Target, a bacterial acylphosphatase: MPQLFTITGRVQGVGFRAFTKDVAEEIGIRGWVRNRADGSVEALADGDLDAFEARLRKGPPASRVEGVTRTPSDEPVGDGFAIRR

Starting nanobody, numbered sequentially along the chain: QVQLVESGGGLVQAGGSLRLSCAASGSLSGLLGSGWYRQAPGKQRELVATISSRGSPYYADSVKGRFTISRDNAKNTVYLQMNSLKPEDTAVYYCRHVLRRGSAFVAYWGQGTQVTVSS

A model of the two together, with the target as the first chain:
């Protein structure tokens, strides 16, 4: 079932969305990732969500992840993984 | 269109080693990543290790430092070297490849190979 992730910290401007897409493709996570105006990164994901969370908590080298939360989502996922708006 | 066959499982004493192989038939064009998963009796299937198409490995905390994933592109084969085995590693081990086909991801799974670690 899909979940909406919110990732906080120094996570914008550090390659986080590209990192997230690479991880998603590696392990077959479907969904999307985007930057939010409040400085967080948001991702919709379906697949092995525990593995996805573990990778997001590490982040790319320039990032500093301070928190990851996830909540259930009714939003349908597409066939792959995309960077959005 | 892609078939995966695991081999190399078996019975081994605690502290021992095994090397699992996952041979692929068919084209791996569009490969995004490969991995090993395991399922112990009464438990959910869990990720053990992955390797990206560029060769970057990732390991679950429970196996880090003991297991090594690798890929031989010439043989279309992914390996899992398992050292310092513990009874808790007893499970059926499955390999998985994720490929891009058009806009979608396609995952292929092997049939599994049993690893039993006796104390």

All structures and binding changes here come from a computational model that assesses predicted interfaces, and none was measured.

## Round 1: T50→L + R100→W

The pair T50→L + R100→W was predicted to be tolerated, and the starting design remained the incumbent. In CDR2, T50 had hydrogen-bonded to E26 on a target helix, whereas leucine lay against the neighbouring I27. In CDR3, R100 had formed a salt bridge with the target's E25 while sitting near the like-charged K21. Tryptophan gave up both and rested on the target loop at D79 and G80. New packing may have made up for the lost polar bonds, though a gain at one position could also have masked a loss at the other.

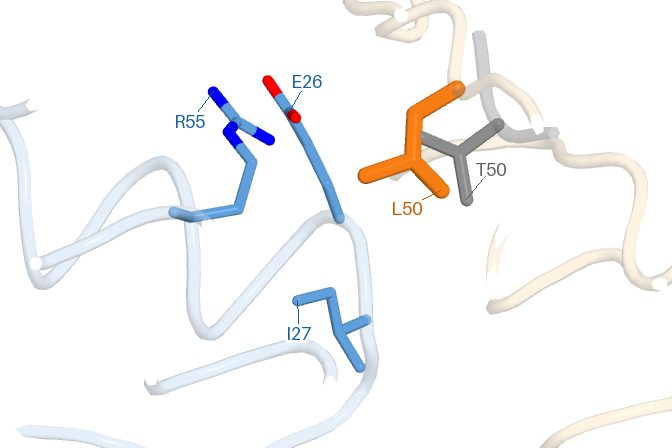
T50→L near target residues E26, I27 and R55, with the old side chain in gray, the new one in orange and the target's residues in blue. The close-ups each come from a single predicted structure, whose polar contacts are dashed; the text follows the consensus of the predictions, so the two can differ.

## Round 2: R100→I + F105→Y

With R100→I + F105→Y, both in CDR3, predicted affinity fell. Isoleucine at 100 lost the salt bridge to E25 and found no lasting contact in its place. F105 had nestled among the target's E25, G28, I29, G80 and F81, with a main-chain hydrogen bond to D79. Tyrosine kept all of this except the contact with I29. The missing salt bridge is a plausible cause, but the added hydroxyl may also have suited this site poorly.

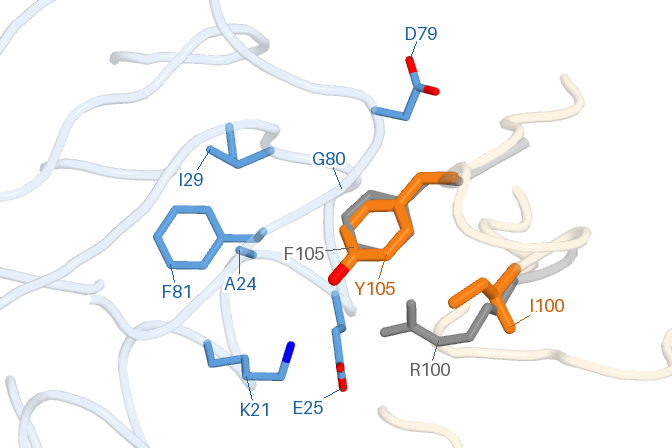
R100→I + F105→Y, with target residues including K21, E25, I29 and F81.

## Round 3: S103→A

S103→A left predicted affinity essentially unchanged, and the incumbent stayed. This CDR3 serine only grazed the target's D79 and G80, as did the alanine that replaced it. The hydroxyl apparently contributed little at this edge of the interface.

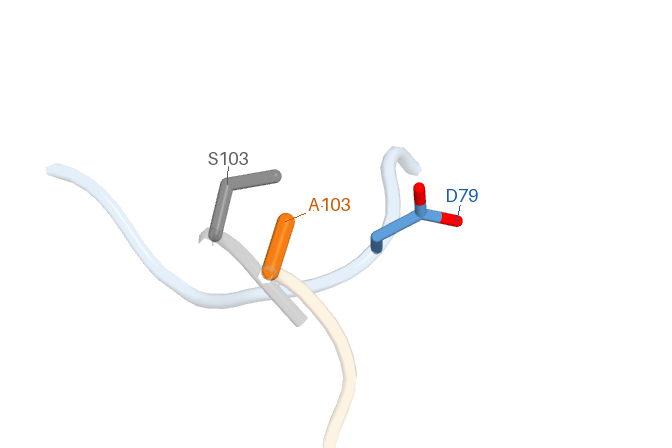
S103→A beside the target's D79.

## Round 4: R100→N

The modelled interaction got weaker with R100→N. The CDR3 arginine had reached the target's E25, but the shorter, neutral asparagine made no consistent contact. With nothing else mutated, the result suggests that the salt bridge was worth more than any repulsion from the target's K21, and that losing it is costly when no other contact takes over.

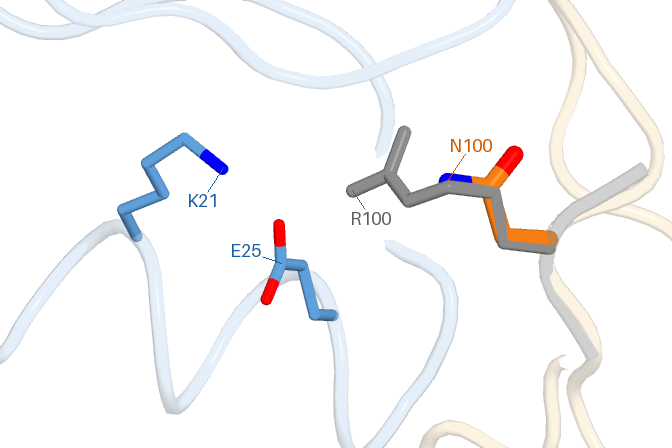
R100→N with the target's K21 and E25.

## Round 5: A104→S + F105→L

A104→S + F105→L was predicted to be advantageous, and this variant became the incumbent. Position 104 in CDR3 brushed the target's D79 both before and after. Leucine at 105 retained the packing on E25, G28 and G80 and the main-chain bond to D79, but did not reach I29 or F81 as the ring had. The binder's S52 also lost its contact with E26.

A shorter list of contacts does not explain the gain. Leucine may fit more easily against the target's glycines, where the surface is mostly backbone, but the serine could equally have contributed.

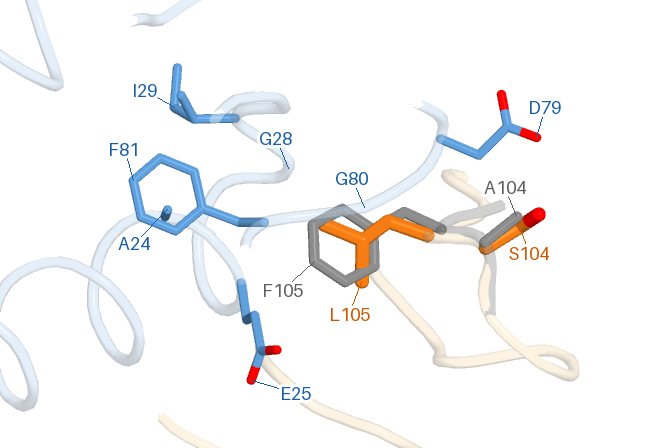
A104→S + F105→L among target residues including E25, G28, I29, D79, G80 and F81.

## Round 6: R96→E + V98→I

Predicted affinity dropped sharply with R96→E + V98→I, and the model could no longer place the nanobody reliably. In the incumbent's CDR3, R96 had hydrogen-bonded to the backbone of the target's I27, and V98 had lain against E26, I27 and G28. These residues mark the end of a helix, where exposed carbonyl oxygens generally welcome a positive donor. Glutamate cannot donate that bond and would bring negative charge toward an acidic stretch. The charge reversal is the likelier cause, although the larger isoleucine might have crowded the site too.

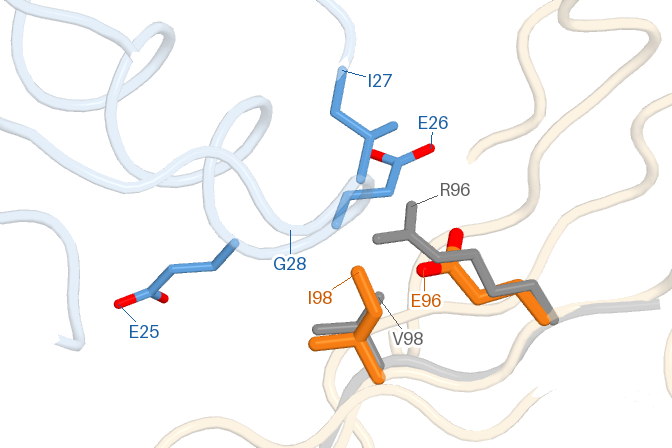
R96→E + V98→I laid onto the earlier design's pose, with the target's E25, E26, I27 and G28.

## Round 7: A107→L

A107→L was predicted to stabilize the complex and was carried forward alongside S104 and L105. Alanine at this CDR3 position had made no persistent contact, while leucine just reached G28 and R30 in the target loop after the helix. The binder's R96 also gained a hydrogen bond to the backbone of E26 and packed against I27. Since the leucine's own contacts were light, part of the benefit may have come from settling R96 against the end of the helix.

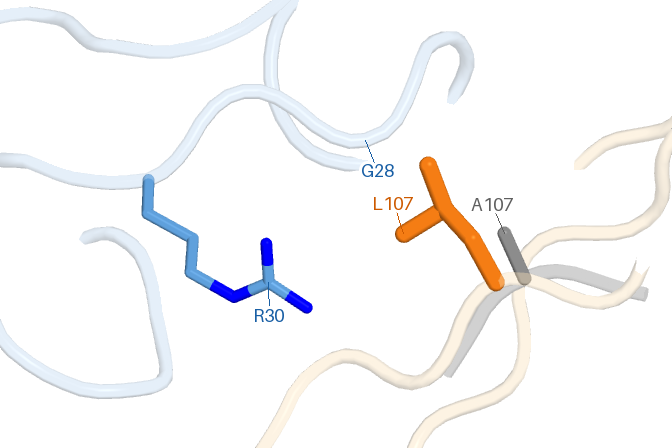
A107→L next to the target's G28 and R30.

## Round 8: L107→D

Predicted affinity was lower with L107→D, so leucine stayed. Aspartate exchanged the light contacts with G28 and R30 for a salt bridge to the target's R30, and the binder's L105 now packed on that arginine as well. However, the binder's R96 ended up near the like-charged R30, losing its bond to the E26 backbone and its packing on I27. Framework residue L47 also came away from the target's A51. The new ion pair apparently could not pay for the disturbance around it.

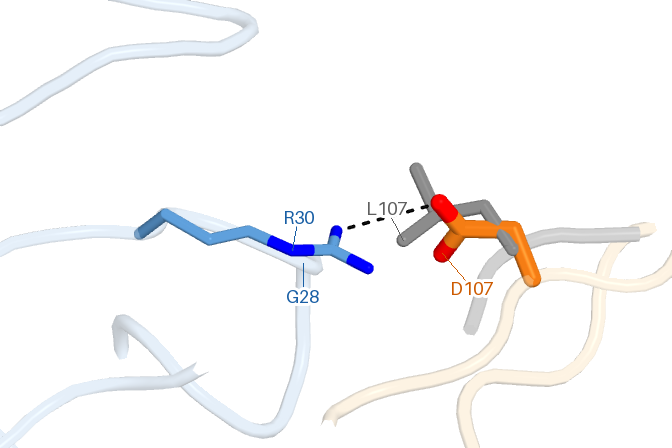
L107→D with the target's G28 and R30.

## Round 9: S56→G + L105→Y

S56→G + L105→Y was predicted to be damaging. In CDR2, glycine lost the faint contact that S56 had made with the target's E26. Tyrosine at 105 kept the leucine's contacts, which by now included a backbone hydrogen bond to R30, and extended to I29 and F81. Elsewhere the binder's R54 gained salt bridges with D22 and E25, while R96 stopped packing on I27.

The added contacts therefore brought no net benefit. Tyrosine at 105 had now appeared in two weaker variants, which hints at a poor fit, but each carried another mutation. Here the glycine may have loosened CDR2.

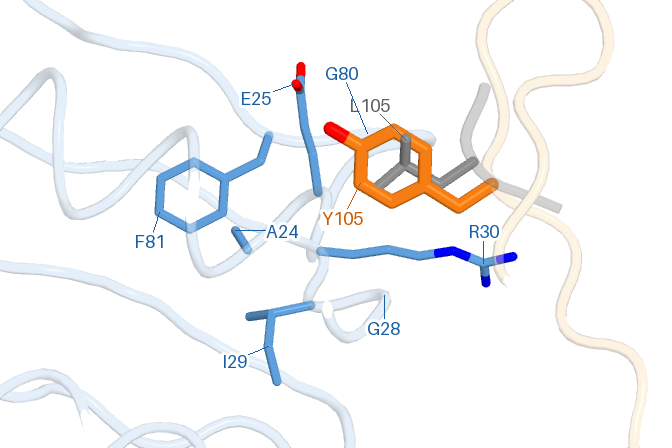
L105→Y among target residues including E25, G28, I29, R30 and F81.

## Round 10: L105→R

L105→R was predicted to destabilize the complex severely, leaving no trustworthy binding pose. The CDR3 leucine had sat against the target's E25, G28 and G80, with its backbone bonded to R30 and D79. Although acidic residues border this site, a long, charged side chain would probably be hard to accommodate without shedding water or displacing those backbone bonds. With no reliable structure, that explanation remained tentative.

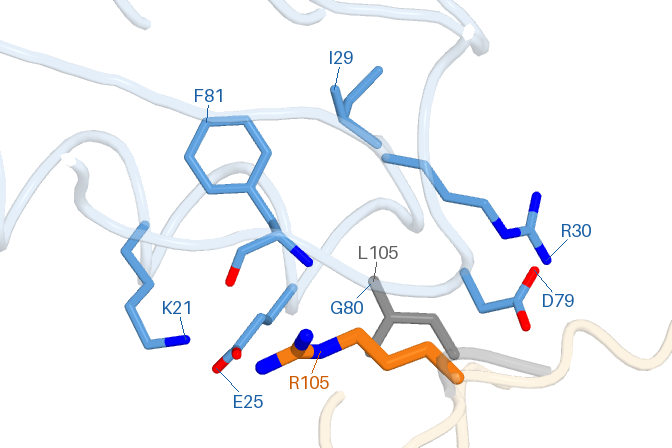
L105→R laid onto the earlier design's pose, with target residues including E25, R30, D79 and G80.

## Round 11: L32→S + R100→N

Predicted affinity held steady with L32→S + R100→N, and neither mutation was kept. In CDR1, serine preserved the packing that L32 had made on the target's E25 and added a hydrogen bond to its backbone. Asparagine at 100 replaced the salt bridge with a hydrogen bond to E25 and was free of the repulsion from K21. The binder's S103 also gained a main-chain bond with G80.

In round 4 the same asparagine had found no partner. The smaller residue at 32 may have opened access to E25, but the intervening CDR3 mutations could also account for the difference.

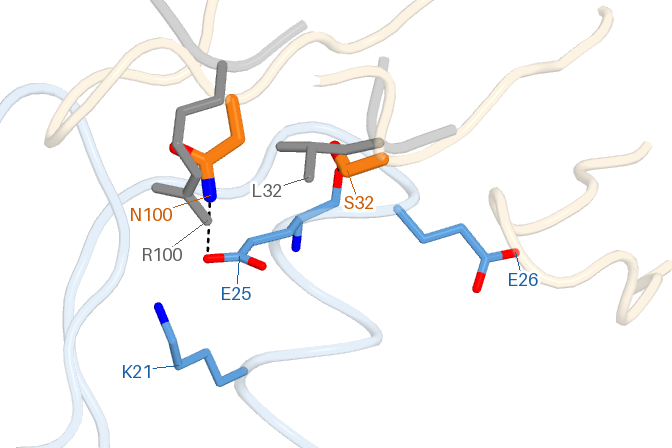
L32→S + R100→N with the target's K21, E25 and E26.

## Round 12: R96→P

With R96→P, the modelled interaction got far weaker and no dependable pose emerged. The CDR3 arginine had been bonded to the backbone of the target's E26 and I27 and had packed against I27. Proline offers no hydrogen-bond donor and could also distort the base of the loop. Together with round 6, this pointed to R96 as an anchor at the end of the target helix.

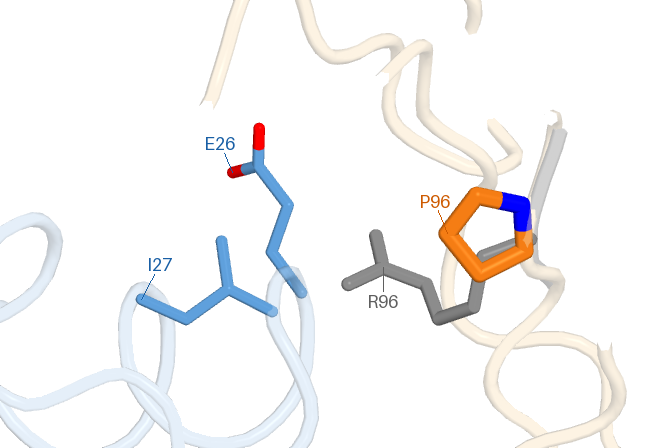
R96→P laid onto the earlier design's pose, beside the target's E26 and I27.

## Round 13: G33→A + I51→K

G33→A + I51→K lowered predicted affinity. Alanine at 33 in CDR1 pressed against the target's E26, which glycine had only skimmed. Lysine at 51 in CDR2 remained as marginal to E26 as isoleucine had been and formed no salt bridge. These contacts do not account for the loss. Position 51 usually faces into the nanobody's core, where a charge would be unwelcome, though the new methyl at 33 might also have been a tight fit.

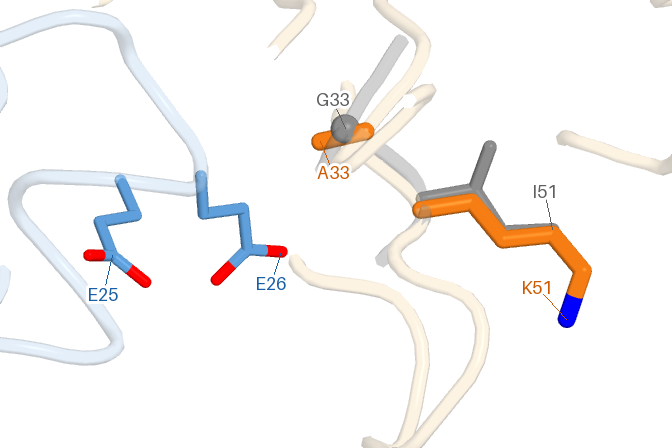
G33→A + I51→K near the target's E25 and E26.

## Round 14: L32→A + Y58→D

Predicted affinity rose with L32→A + Y58→D, and both mutations passed into the incumbent. In CDR2, Y58 had leaned on R55 in another target helix. Aspartate kept that contact and formed salt bridges with R55 and K58, matching the positive charge of this patch. In CDR1, alanine still packed on E25 despite its smaller size. The binder's R100 gained packing on E25 and moved clear of K21, and S104 settled against D79.

The new charge pairing is the most obvious explanation, but neither mutation was tried alone, and trimming position 32 may have helped R100.

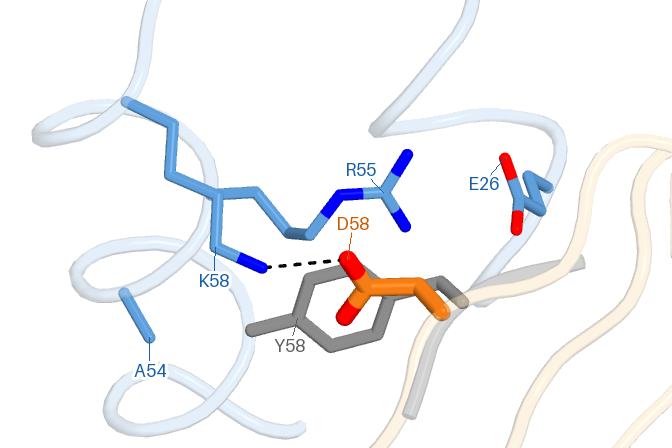
Y58→D with target residues including R55 and K58.

## Round 15: S103→T

S103→T was predicted to be neutral and was not adopted. Like serine, threonine at this CDR3 position made only glancing contact with the target's D79, G80 and F81. As in round 3, exchanging one small side chain for another seemed to matter little here.

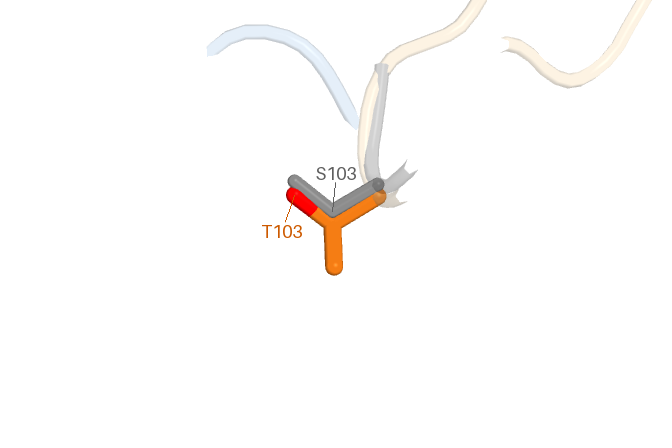
S103→T, with no target residue close enough to be drawn.

## Round 16: A32→G

A32→G made no appreciable difference to predicted affinity, so alanine stayed. Without the methyl group, this CDR1 position went from packing on the target's E25 to merely brushing E25 and E26. The binder's V98 picked up packing on both, while L47 lost contact with A51. These shifts may have balanced out, suggesting that position 32 needed little bulk.

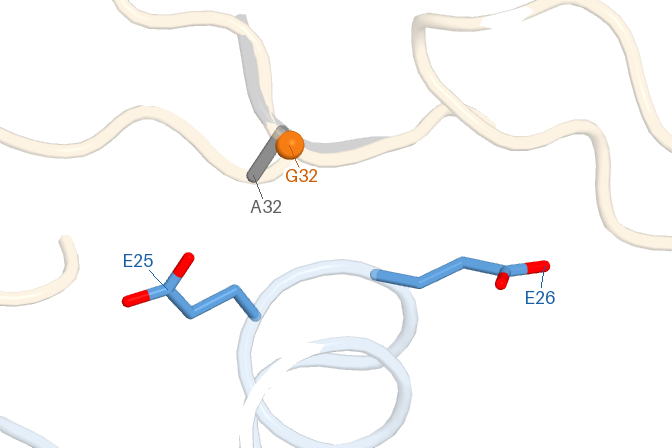
A32→G beside the target's E25 and E26.

## The final design and what the target favors

The best design overall came from round 14 and carried L32→A + Y58→D + A104→S + F105→L + A107→L. Its predicted affinity was far higher than that of the starting nanobody, and its interface was modelled with confidence.

Final sequence: QVQLVESGGGLVQAGGSLRLSCAASGSLSGLAGSGWYRQAPGKQRELVATISSRGSPDYADSVKGRFTISRDNAKNTVYLQMNSLKPEDTAVYYCRHVLRRGSSLVLYWGQGTQVTVSS

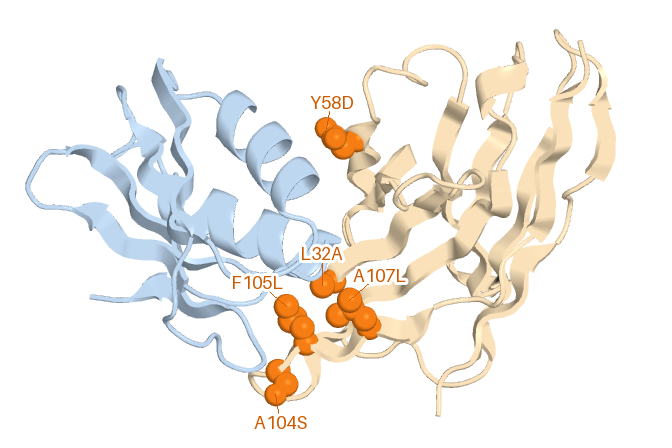
The whole final complex, with the target in pale blue, the binder in pale orange and the side chains that differ from the start as orange spheres.

The predictions favor a binder that grips the acidic helix end at E25 to I27 and the loops beside it. On the binder, this calls for arginine at 96 to bond to the helix backbone, with V98 packed alongside and T50 hydrogen-bonded to E26. Position 100 does well with arginine paired to E25, and replacements were tolerated only in variants where they still touched the target.

Against the target's G28 and G80, the predictions favor leucine at binder position 105, tried together with S104, with its backbone bonded to R30 and D79. Leucine is also preferred to alanine or aspartate at 107. The target's basic R55 and K58 appear to suit aspartate at binder position 58, introduced together with A32. Small side chains suffice at 32 and 103.

The predictions argue most strongly against replacing R96 or putting arginine at 105. Tyrosine at 105, glycine at 56, alanine at 33 and lysine at 51 are suspect, though each was tried only in combination. A salt bridge to the target's R30 is also best avoided if it unsettles the binder's R96.